The target is Leucine-rich repeat-containing protein 57: MMKSLSLNSNKISSLPDEIGSFLQAWAHYATWMFWTLSKNHIQAVPPEVASLQAIEINLNQNQISAVSPEVSRCPRLKVLRLQENCLELPSIPVSILTDSQVSLLSLEGNLFEVKNVRDMEGYDKYMERFTATKKKFI

We start from this antibody Fv, its heavy chain (HC) and light chain (LC) each numbered sequentially: VH: QVQLVQSGAEVKKPGSSVKVSCKASGYTFTYIRIHWVRQAPGQGLEWIGWIIPAFDVTEYNEKFKGKATITADESTNTAYMELSSLRSEDTAVYYCARLAYGSPFSYWGQGTLVTVSS VL: DIQMTQSPSTLSASVGDRVTITCRSSQSLSSSRGIRFLEWYQQKPGKAPKLLIYKASSLGSGVPARFSGSGSGTEFTLTISSLQPDDFATYYCFQLYSSPKTFGQGTKVEVK

Structure prediction before any mutation:
């Protein structure tokens, strides 16, 4: 059975502000494959996320306005969901497209048209990963 | 309690520059966009740009590129906006703000009047 | 650039009146997920703007219930159901969807 952590629909306002309590829990959950933090009040994806062994992190429906470039160093991250947040196009690190393993980056419902991501450096590299993964799951 | 406190009014001569400060307190300054907005006397509001302090990522209204430079100092929780080559039409009240987006809260500084006159 | 056009530019009203201010954008302000990046602000002379409405229809914190926002796509409305003395001010719509972020030109609500 795959291990997952679900903290969706909670009063979490910031991952950095709660890092102390999560560090104690993160040591226990660091190998967990699926993290669901949707429907909270998180305002940023901090660099400490790079220490997680997660395959999927769901941060949909938060208030995220900044994403650390260190996300590209996540060792196993394939799916990063950031739908319905407060991201502007310049606040998306190019390294997620060029240098990460992320094959599904969902960005719908932010402060830009998703088609504009096509003009970012590394989009073609990302699309190769996305296309390969999409065939795998239907 | 979230507060944005701006530096005091400035009177400047044409051709000079001014740097307006915006000190933030009561929240984690590092990852939250700070916007700058101006209002010329008797006029409406006009967006200048924003900064994300942690990553020094900025976005400017094209109209203000070359005029305004937005910076931040995380050690003092202070955002700055510098206006260069001042002209009389730069006379305005300048606000810093943390905008609402998806939250019920918007926080504005008290405004800084910059007057450019000879 | 998204143009924001408010109407009327000036509105004379009495305490107790229902006040409606409209804001029209040159492009849709709705995200692909239906989120509308439109805010309404109130401003009094010498004061910073105060948030009234975010996401087109959500009431800002501490804002009286007589204020409401509606609309989608390119047409948005701020309504004050029963005008109070504190409500004589200038009102701005503001789009956050696309850069440059743009305000409407403002609507002054003044005593009739």
């Amino acid at each position: 059975m795959m291990k997952s952590l679900s903290l969706n629909s909670n009063k979490i306002s910031s991952l950095p502000d709660e890092i102390g309590s999560f560090l104690q829990a993160w040591a226990h959950y660091a190998t967990w494959m699926f993290w669901t933090l949707s429907k909270n009040h998180i305002q940023a994806v901090p660099p400490e996320v790079a220490s997680l062994q997660a395959i999927e992190i769901n941060l949909n429906q938060n208030q995220i306005s900044a994403v650390s470039p260190e996300v590209s160093r996540c060792p196993r991250l394939k799916v990063l969901r950031l739908q319905e947040n407060c991201l502007e196009l310049p606040s998306i690190p190019v390294s997620i497209l060029t240098d990460s393993q992320v094959s599904l980056l969902s960005l719908e419902g932010n402060l830009f048209e998703v088609k504009n991501v096509r003009d970012m450096e590394g989009y073609d590299k990302y699309m190769e990963r996305f296309t390969a993964t999409k065939k795998k799951f239907i | 309690q979230v507060q944005l406190v701006q530096s005091g009014a400035e009177v400047k001569k044409p051709g000079s520059s001014v740097k307006v400060s915006c000190k933030a307190s009561g929240y984690t300054f590092t990852y939250i966009r700070i916007h700058w907005v101006r209002q010329a006397p008797g006029q409406g509001l006009e967006w200048i740009g924003w900064i994300i302090p942690a990553f020094d990522v900025t976005e400017y209204n094209e109209k203000f590129k070359g005029k305004a430079t937005i910076t931040a100092d995380e050690s003092t929780n202070t955002a700055y906006m510098e206006l260069s080559s001042l002209r009389s039409e730069d006379t305005a009240v300048y606000y810093c703000a943390r905008l609402a987006y998806g939250s019920p809260f918007s926080y504005w500084g008290q405004g800084t009047l910059v007057t450019v006159s000879s | 650039d998204i143009q924001m056009t408010q109407s009327p530019s000036t509105l004379s009203a009495s305490v107790g009146d229902r006040v409606t201010i409209t804001c029209r954008s040159s492009q849709s302000l709705s995200s692909s997920r239906g989120i509308r990046f439109l805010e309404w602000y109130q401003q009094k002379p010498g004061k910073a703007p105060k948030l009234l409405i975010y996401k087109a229809s959500s009431l800002g914190s501490g804002v009286p219930a007589r204020f409401s926002g509606s609309g989608s796509g390119t047409e948005f409305t701020l309504t004050i159901s029963s005008l109070q003395p504190d409500d004589f001010a200038t009102y701005y719509c503001f789009q956050l969807y696309s850069s440059p972020k743009t305000f409407g030109q403002g609507t002054k609500v003044e005593v009739k």

However plausible they look, all the structures and binding effects here are predictions, not measurements.

Our first mutant, HC T28I + HC Y31D + LC R33P, produces far looser predicted binding than the parent sequence, our best design so far. In the parent, HC Y31 rests against target P16, A44 and A66, LC R33 forms a salt bridge with target E84, and HC T28 only grazes the surface. The mutant cannot be placed reliably, plausibly because it loses both a ring and a charge pair.

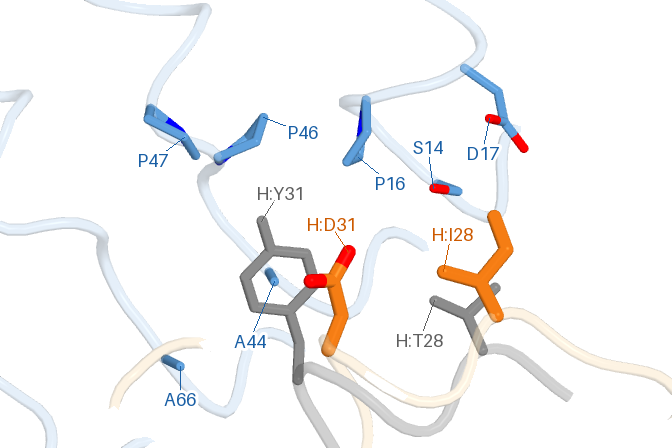
HC Y31D and HC T28I, old side chains in gray and new in orange, with target P16, D17, A44 and A66 in blue. Throughout, dashed lines are the polar contacts of just the one model drawn; only those that persist from model to model count as bonds in the text.

Next we compute HC Y101S + HC G102N + LC S32T against the parent sequence, and the outcome is strongly negative for binding. HC Y101 normally touches target C86 and L111 and hydrogen-bonds to target E88, while the other two positions hardly make contact. Serine is probably too short to do that job, though there is no trustworthy pose to check.

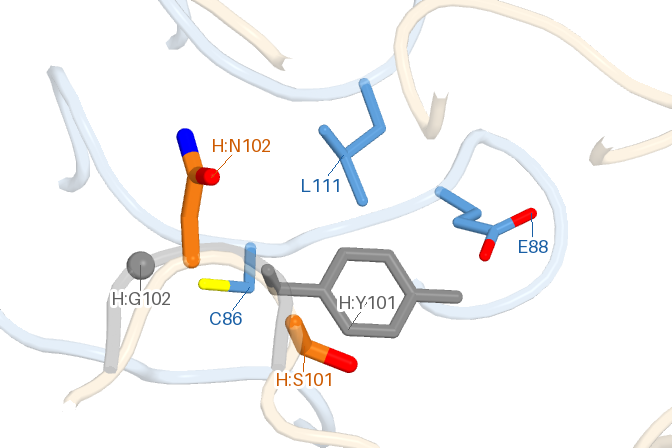
HC Y101S and HC G102N beside target C86, E88 and L111.

In terms of predicted binding, HC T28S + HC Y31T + LC S99Q is a long step backward, with no clear docking position. The main contact residue changed is again HC Y31. Threonine adds no charge, so losing the ring may be trouble enough, but its companions could contribute.

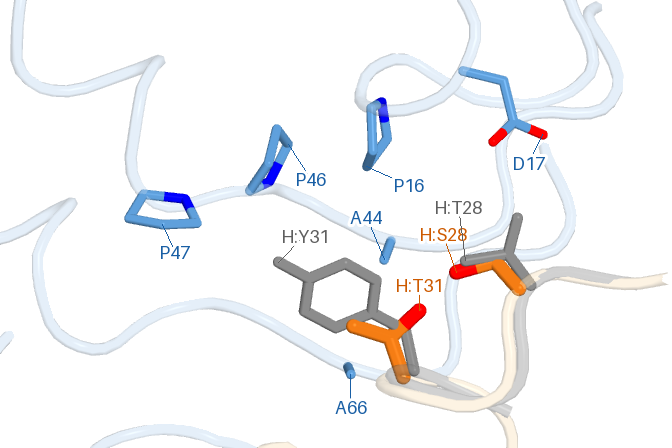
HC Y31T and HC T28S laid onto the parent's pose, near target P16, D17, A44 and A66.

HC I32D + HC F55Y + HC S106D gives much looser modelled binding than the parent sequence. There, HC F55 lies along target A66 through P69, HC I32 meets target Q43, and HC S106 has no lasting contact. The mutant's placement is uncertain; the extra hydroxyl may fit poorly, or the new aspartates may disfavor a site that already carries acids.

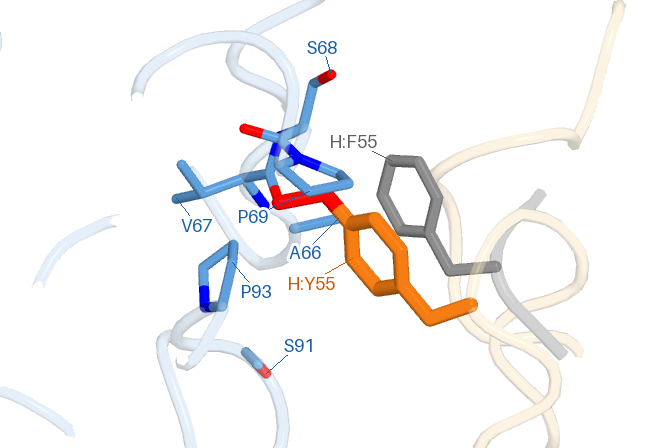
HC F55Y with target A66, V67, S68 and P69.

For HC I32F + LC S32K + LC R33T, the computed outcome is sharply negative, and no convincing complex emerges. Threonine cannot reproduce the salt bridge from LC R33 to target E84, and a lysine next door does not rescue the combination. The bulkier ring at HC 32 might also crowd target Q43.

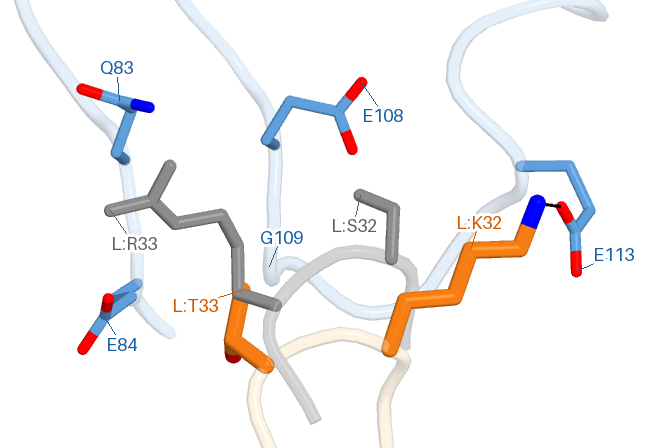
LC R33T and LC S32K near target E84, E108 and G109.

HC R33G + LC I35W + LC L96V is a large predicted loss relative to the parent sequence. HC R33 hydrogen-bonds to the target backbone at S65 and C86, and glycine has no side chain to take over. Tryptophan also adds bulk where LC I35 meets target E84. Either could explain why the model finds no dependable pose.

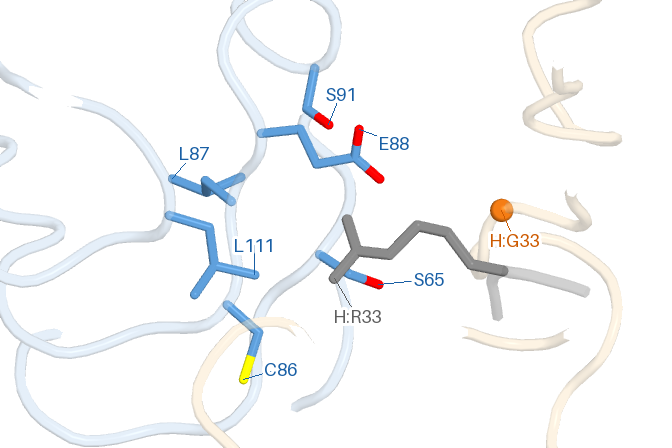
HC R33G with target S65, C86 and E88.

HC V57F + HC G102L + LC R36K, compared with the parent sequence, produces tighter predicted binding. Where glycine barely reached the target, HC L102 now sits against target N85 and C86. HC 57 trades target P90 for S91, and LC 36 still makes no stable contact. Elsewhere, HC R33 gains a salt bridge to target E88, and LC R33 a hydrogen bond to target Q83. Fuller packing probably helps, and we carry all three mutations forward.

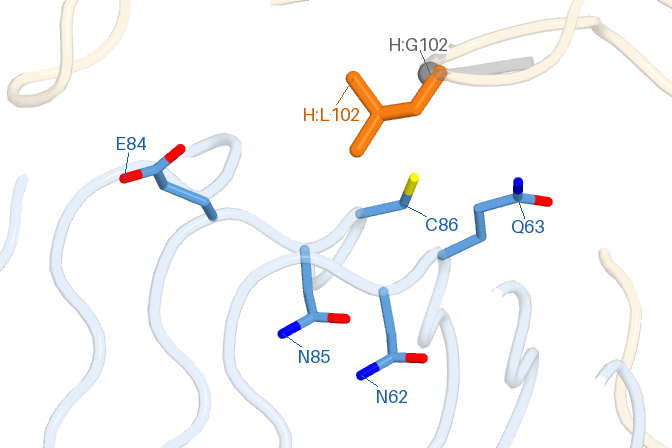
HC G102L beside target Q63, N85 and C86.

We compute HC I32L + HC F57Y + LC S31V against this new parent, and the outcome is positive for binding. HC Y57 hydrogen-bonds to the backbone of target V67 and lies against target P90, S91 and P93. That chemistry makes sense, since prolines offer good surfaces for an aromatic ring. HC L32 still meets target Q43, and LC V31 only brushes the target. HC W50 and HC F55 gain proline contacts, although HC W50 and LC S32 lose hydrogen bonds. All three mutations join the parent sequence.

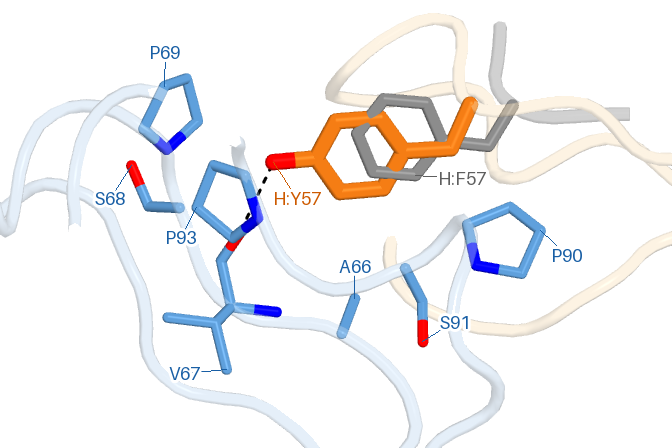
HC F57Y among target V67, P90, S91 and P93.

In terms of expected binding, HC L32H + HC Y57F + LC L38F is a big step backward. Without its hydroxyl, HC 57 loses the bond to target V67, along with its contact with target P93. New polar contacts, including HC H32 to target Q43, do not compensate. The hydroxyl looks valuable, but phenylalanine served in an earlier parent, so the histidine or the noncontacting LC F38 may share the blame.

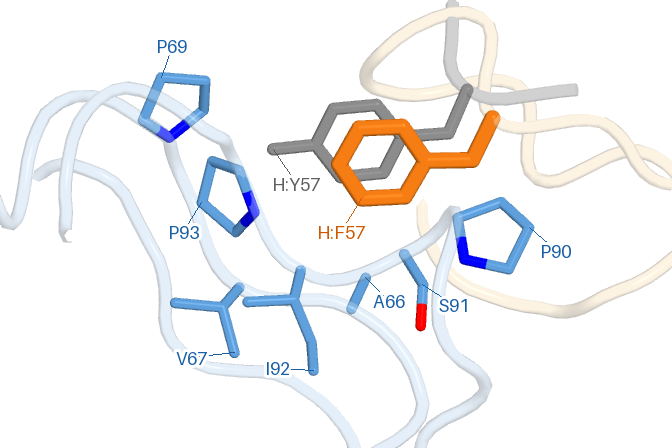
HC Y57F with target V67, P90, S91 and P93.

HC Y27E + HC Y31I + HC I52L produces far weaker predicted binding than the parent sequence, and no reliable pose. In this parent, HC Y31 covers target P16, A44, P46 and P47, while HC I52 touches target A66. Isoleucine keeps HC 31 hydrophobic, so a broad, flat shape may be what matters there, although the other mutations cloud that reading.

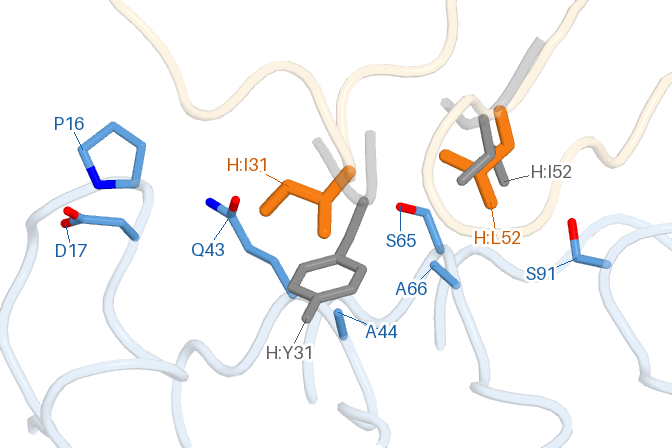
HC Y31I and HC I52L near target P16, A44 and A66.

With HC Y31N + HC L32N + HC Y57F, the calculation comes out heavily negative for binding. Small amides replace the side chains covering target Q43 and the patch around target A44, and the hydroxyl that reached target V67 disappears. The new contacts are unclear, but these losses plausibly add up.

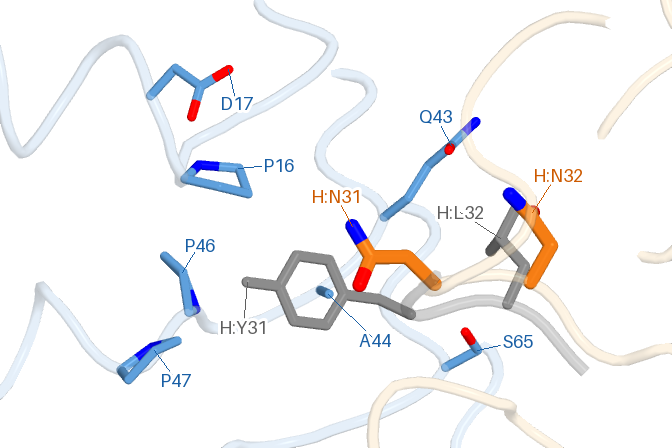
HC Y31N and HC L32N beside target Q43, A44, P46 and P47.

HC F29Q + HC F55S + LC F37Y is a major setback for modelled binding. HC F55 spanned target P47 and A66 through P69, whereas serine holds on to none of them. The antibody shifts, HC I52 leaves target A66, and HC Y57 loses its backbone hydrogen bond. LC Y37 adds contact with target C86 and HC Q29 only skims the surface, so the missing HC ring is the likeliest cause.

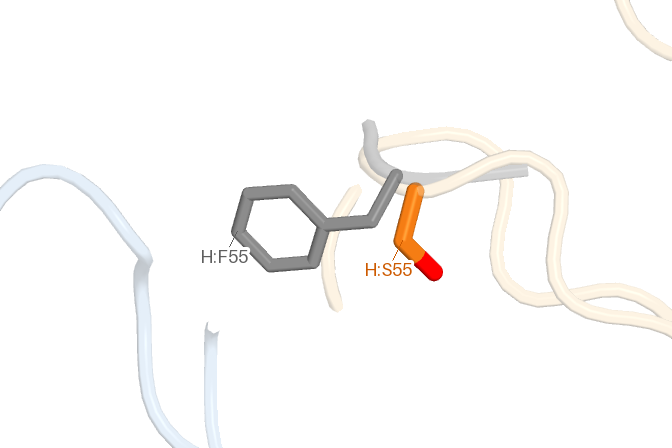
HC F55S, with the parent laid onto the new pose and no target residue close enough to draw.

HC F29M + HC L102M + LC S32V, compared with the parent sequence, produces about equivalent predicted binding. Methionine at HC 102 touches target Q63 and C86 just as leucine does, suggesting that either nonpolar chain will serve. LC V32 settles against target G109, and HC 29 loses a marginal contact. We keep the parent sequence.

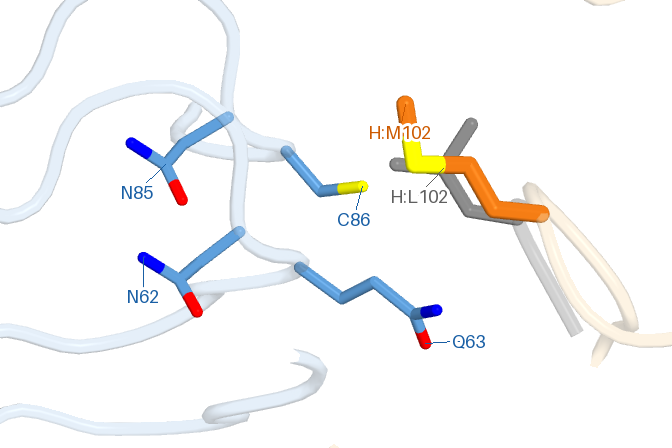
HC L102M with target Q63, N85 and C86.

Now we compute HC F29S + HC P104E + LC L29I, and the outcome is positive for binding. HC F29 only grazed target Q43, and none of the new side chains makes a persistent contact, so the contacts do not explain this gain. An effect on loop shape is possible. All three mutations go forward.

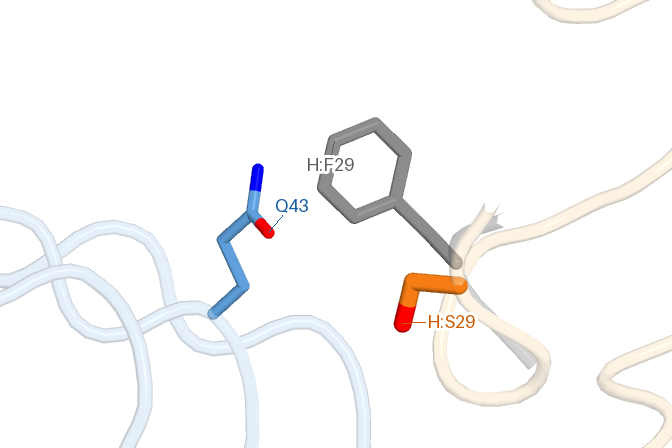
HC F29S with target Q43.

For predicted binding, HC Y31I + HC F55L + HC Y101L falls far behind the updated parent and has no well-defined pose. Aliphatic chains replace the rings lying on target P46, P69 and L111, respectively, and leucine cannot make HC Y101's hydrogen bond to target E88. Hydrophobicity alone seems insufficient for at least one of these positions.

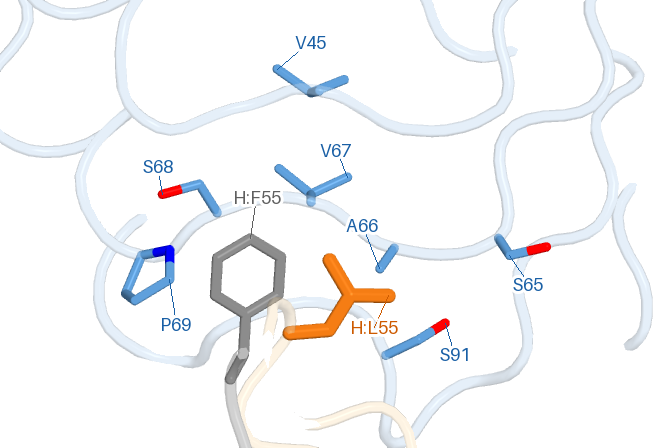
HC F55L laid onto the parent's pose, beside target A66, V67, S68 and P69.

HC R33E + LC R33N + LC Y97I gives much looser computed binding than the parent sequence. HC R33 hydrogen-bonds to target S65 and C86 and pairs with target E88, which a glutamate would probably repel. The contacts of LC R33 with target E84 and LC Y97 with target L111 are also at stake, and the mutant cannot be docked with confidence.

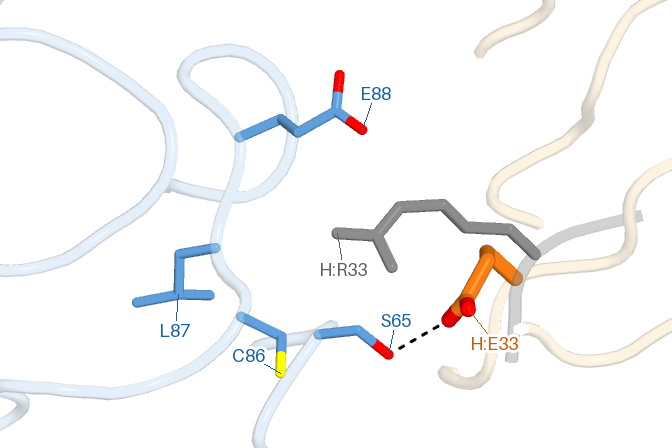
HC R33E near target S65, C86 and E88.

For HC R33H + LC R33E + LC Y97F, the computed outcome is strongly negative, again without a credible pose. Histidine is shorter than arginine and mostly neutral, so it is unlikely to maintain the HC R33 network. Meanwhile, LC E33 puts an acid where the parent meets target E84. We cannot separate these effects from the lost hydroxyl at LC 97.

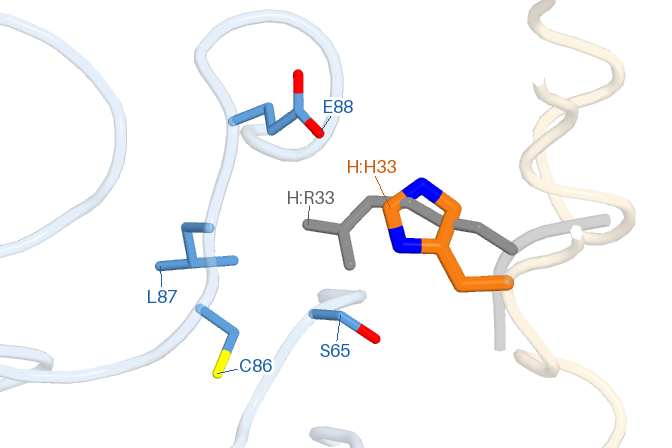
HC R33H with target S65, C86 and E88.

The best design overall therefore carries HC F29S + HC I32L + HC V57Y + HC G102L + HC P104E + LC L29I + LC S31V + LC R36K. It has a confidently modelled interface and is predicted to bind far better than the start.

Here is its sequence: VH: QVQLVQSGAEVKKPGSSVKVSCKASGYTSTYLRIHWVRQAPGQGLEWIGWIIPAFDYTEYNEKFKGKATITADESTNTAYMELSSLRSEDTAVYYCARLAYLSEFSYWGQGTLVTVSS VL: DIQMTQSPSTLSASVGDRVTITCRSSQSISVSRGIKFLEWYQQKPGKAPKLLIYKASSLGSGVPARFSGSGSGTEFTLTISSLQPDDFATYYCFQLYSSPKTFGQGTKVEVK

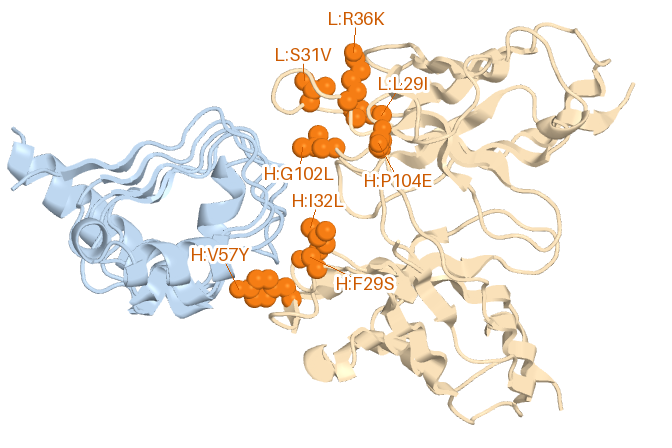
The whole final complex, with the target pale blue, the binder pale orange and side chains changed from the start as orange spheres.

So what does this target want? Because the mutations came in groups, each position's role is an inference. The predictions favor aromatic rings on its proline- and alanine-rich surfaces: tyrosine at HC 31 over target A44, P46 and P47, phenylalanine at HC 55 around target A66 and P69, and tyrosine at HC 57, which lies on target P90 and P93 while bonding to the V67 backbone. HC W50, never varied, also meets target P90, and HC Y101, LC F37 and LC Y97 gather around target L111.

They also favor arginine at HC 33 for target S65, C86 and E88, with HC Y101 and LC K101 engaging that same glutamate, and arginine at LC 33 beside target E84. Medium-sized nonpolar side chains at HC 32, HC 52 and HC 102 complete the packing. What they disfavor is trading the contact rings for small or aliphatic side chains, removing those arginines, or placing acids opposite the target's glutamates.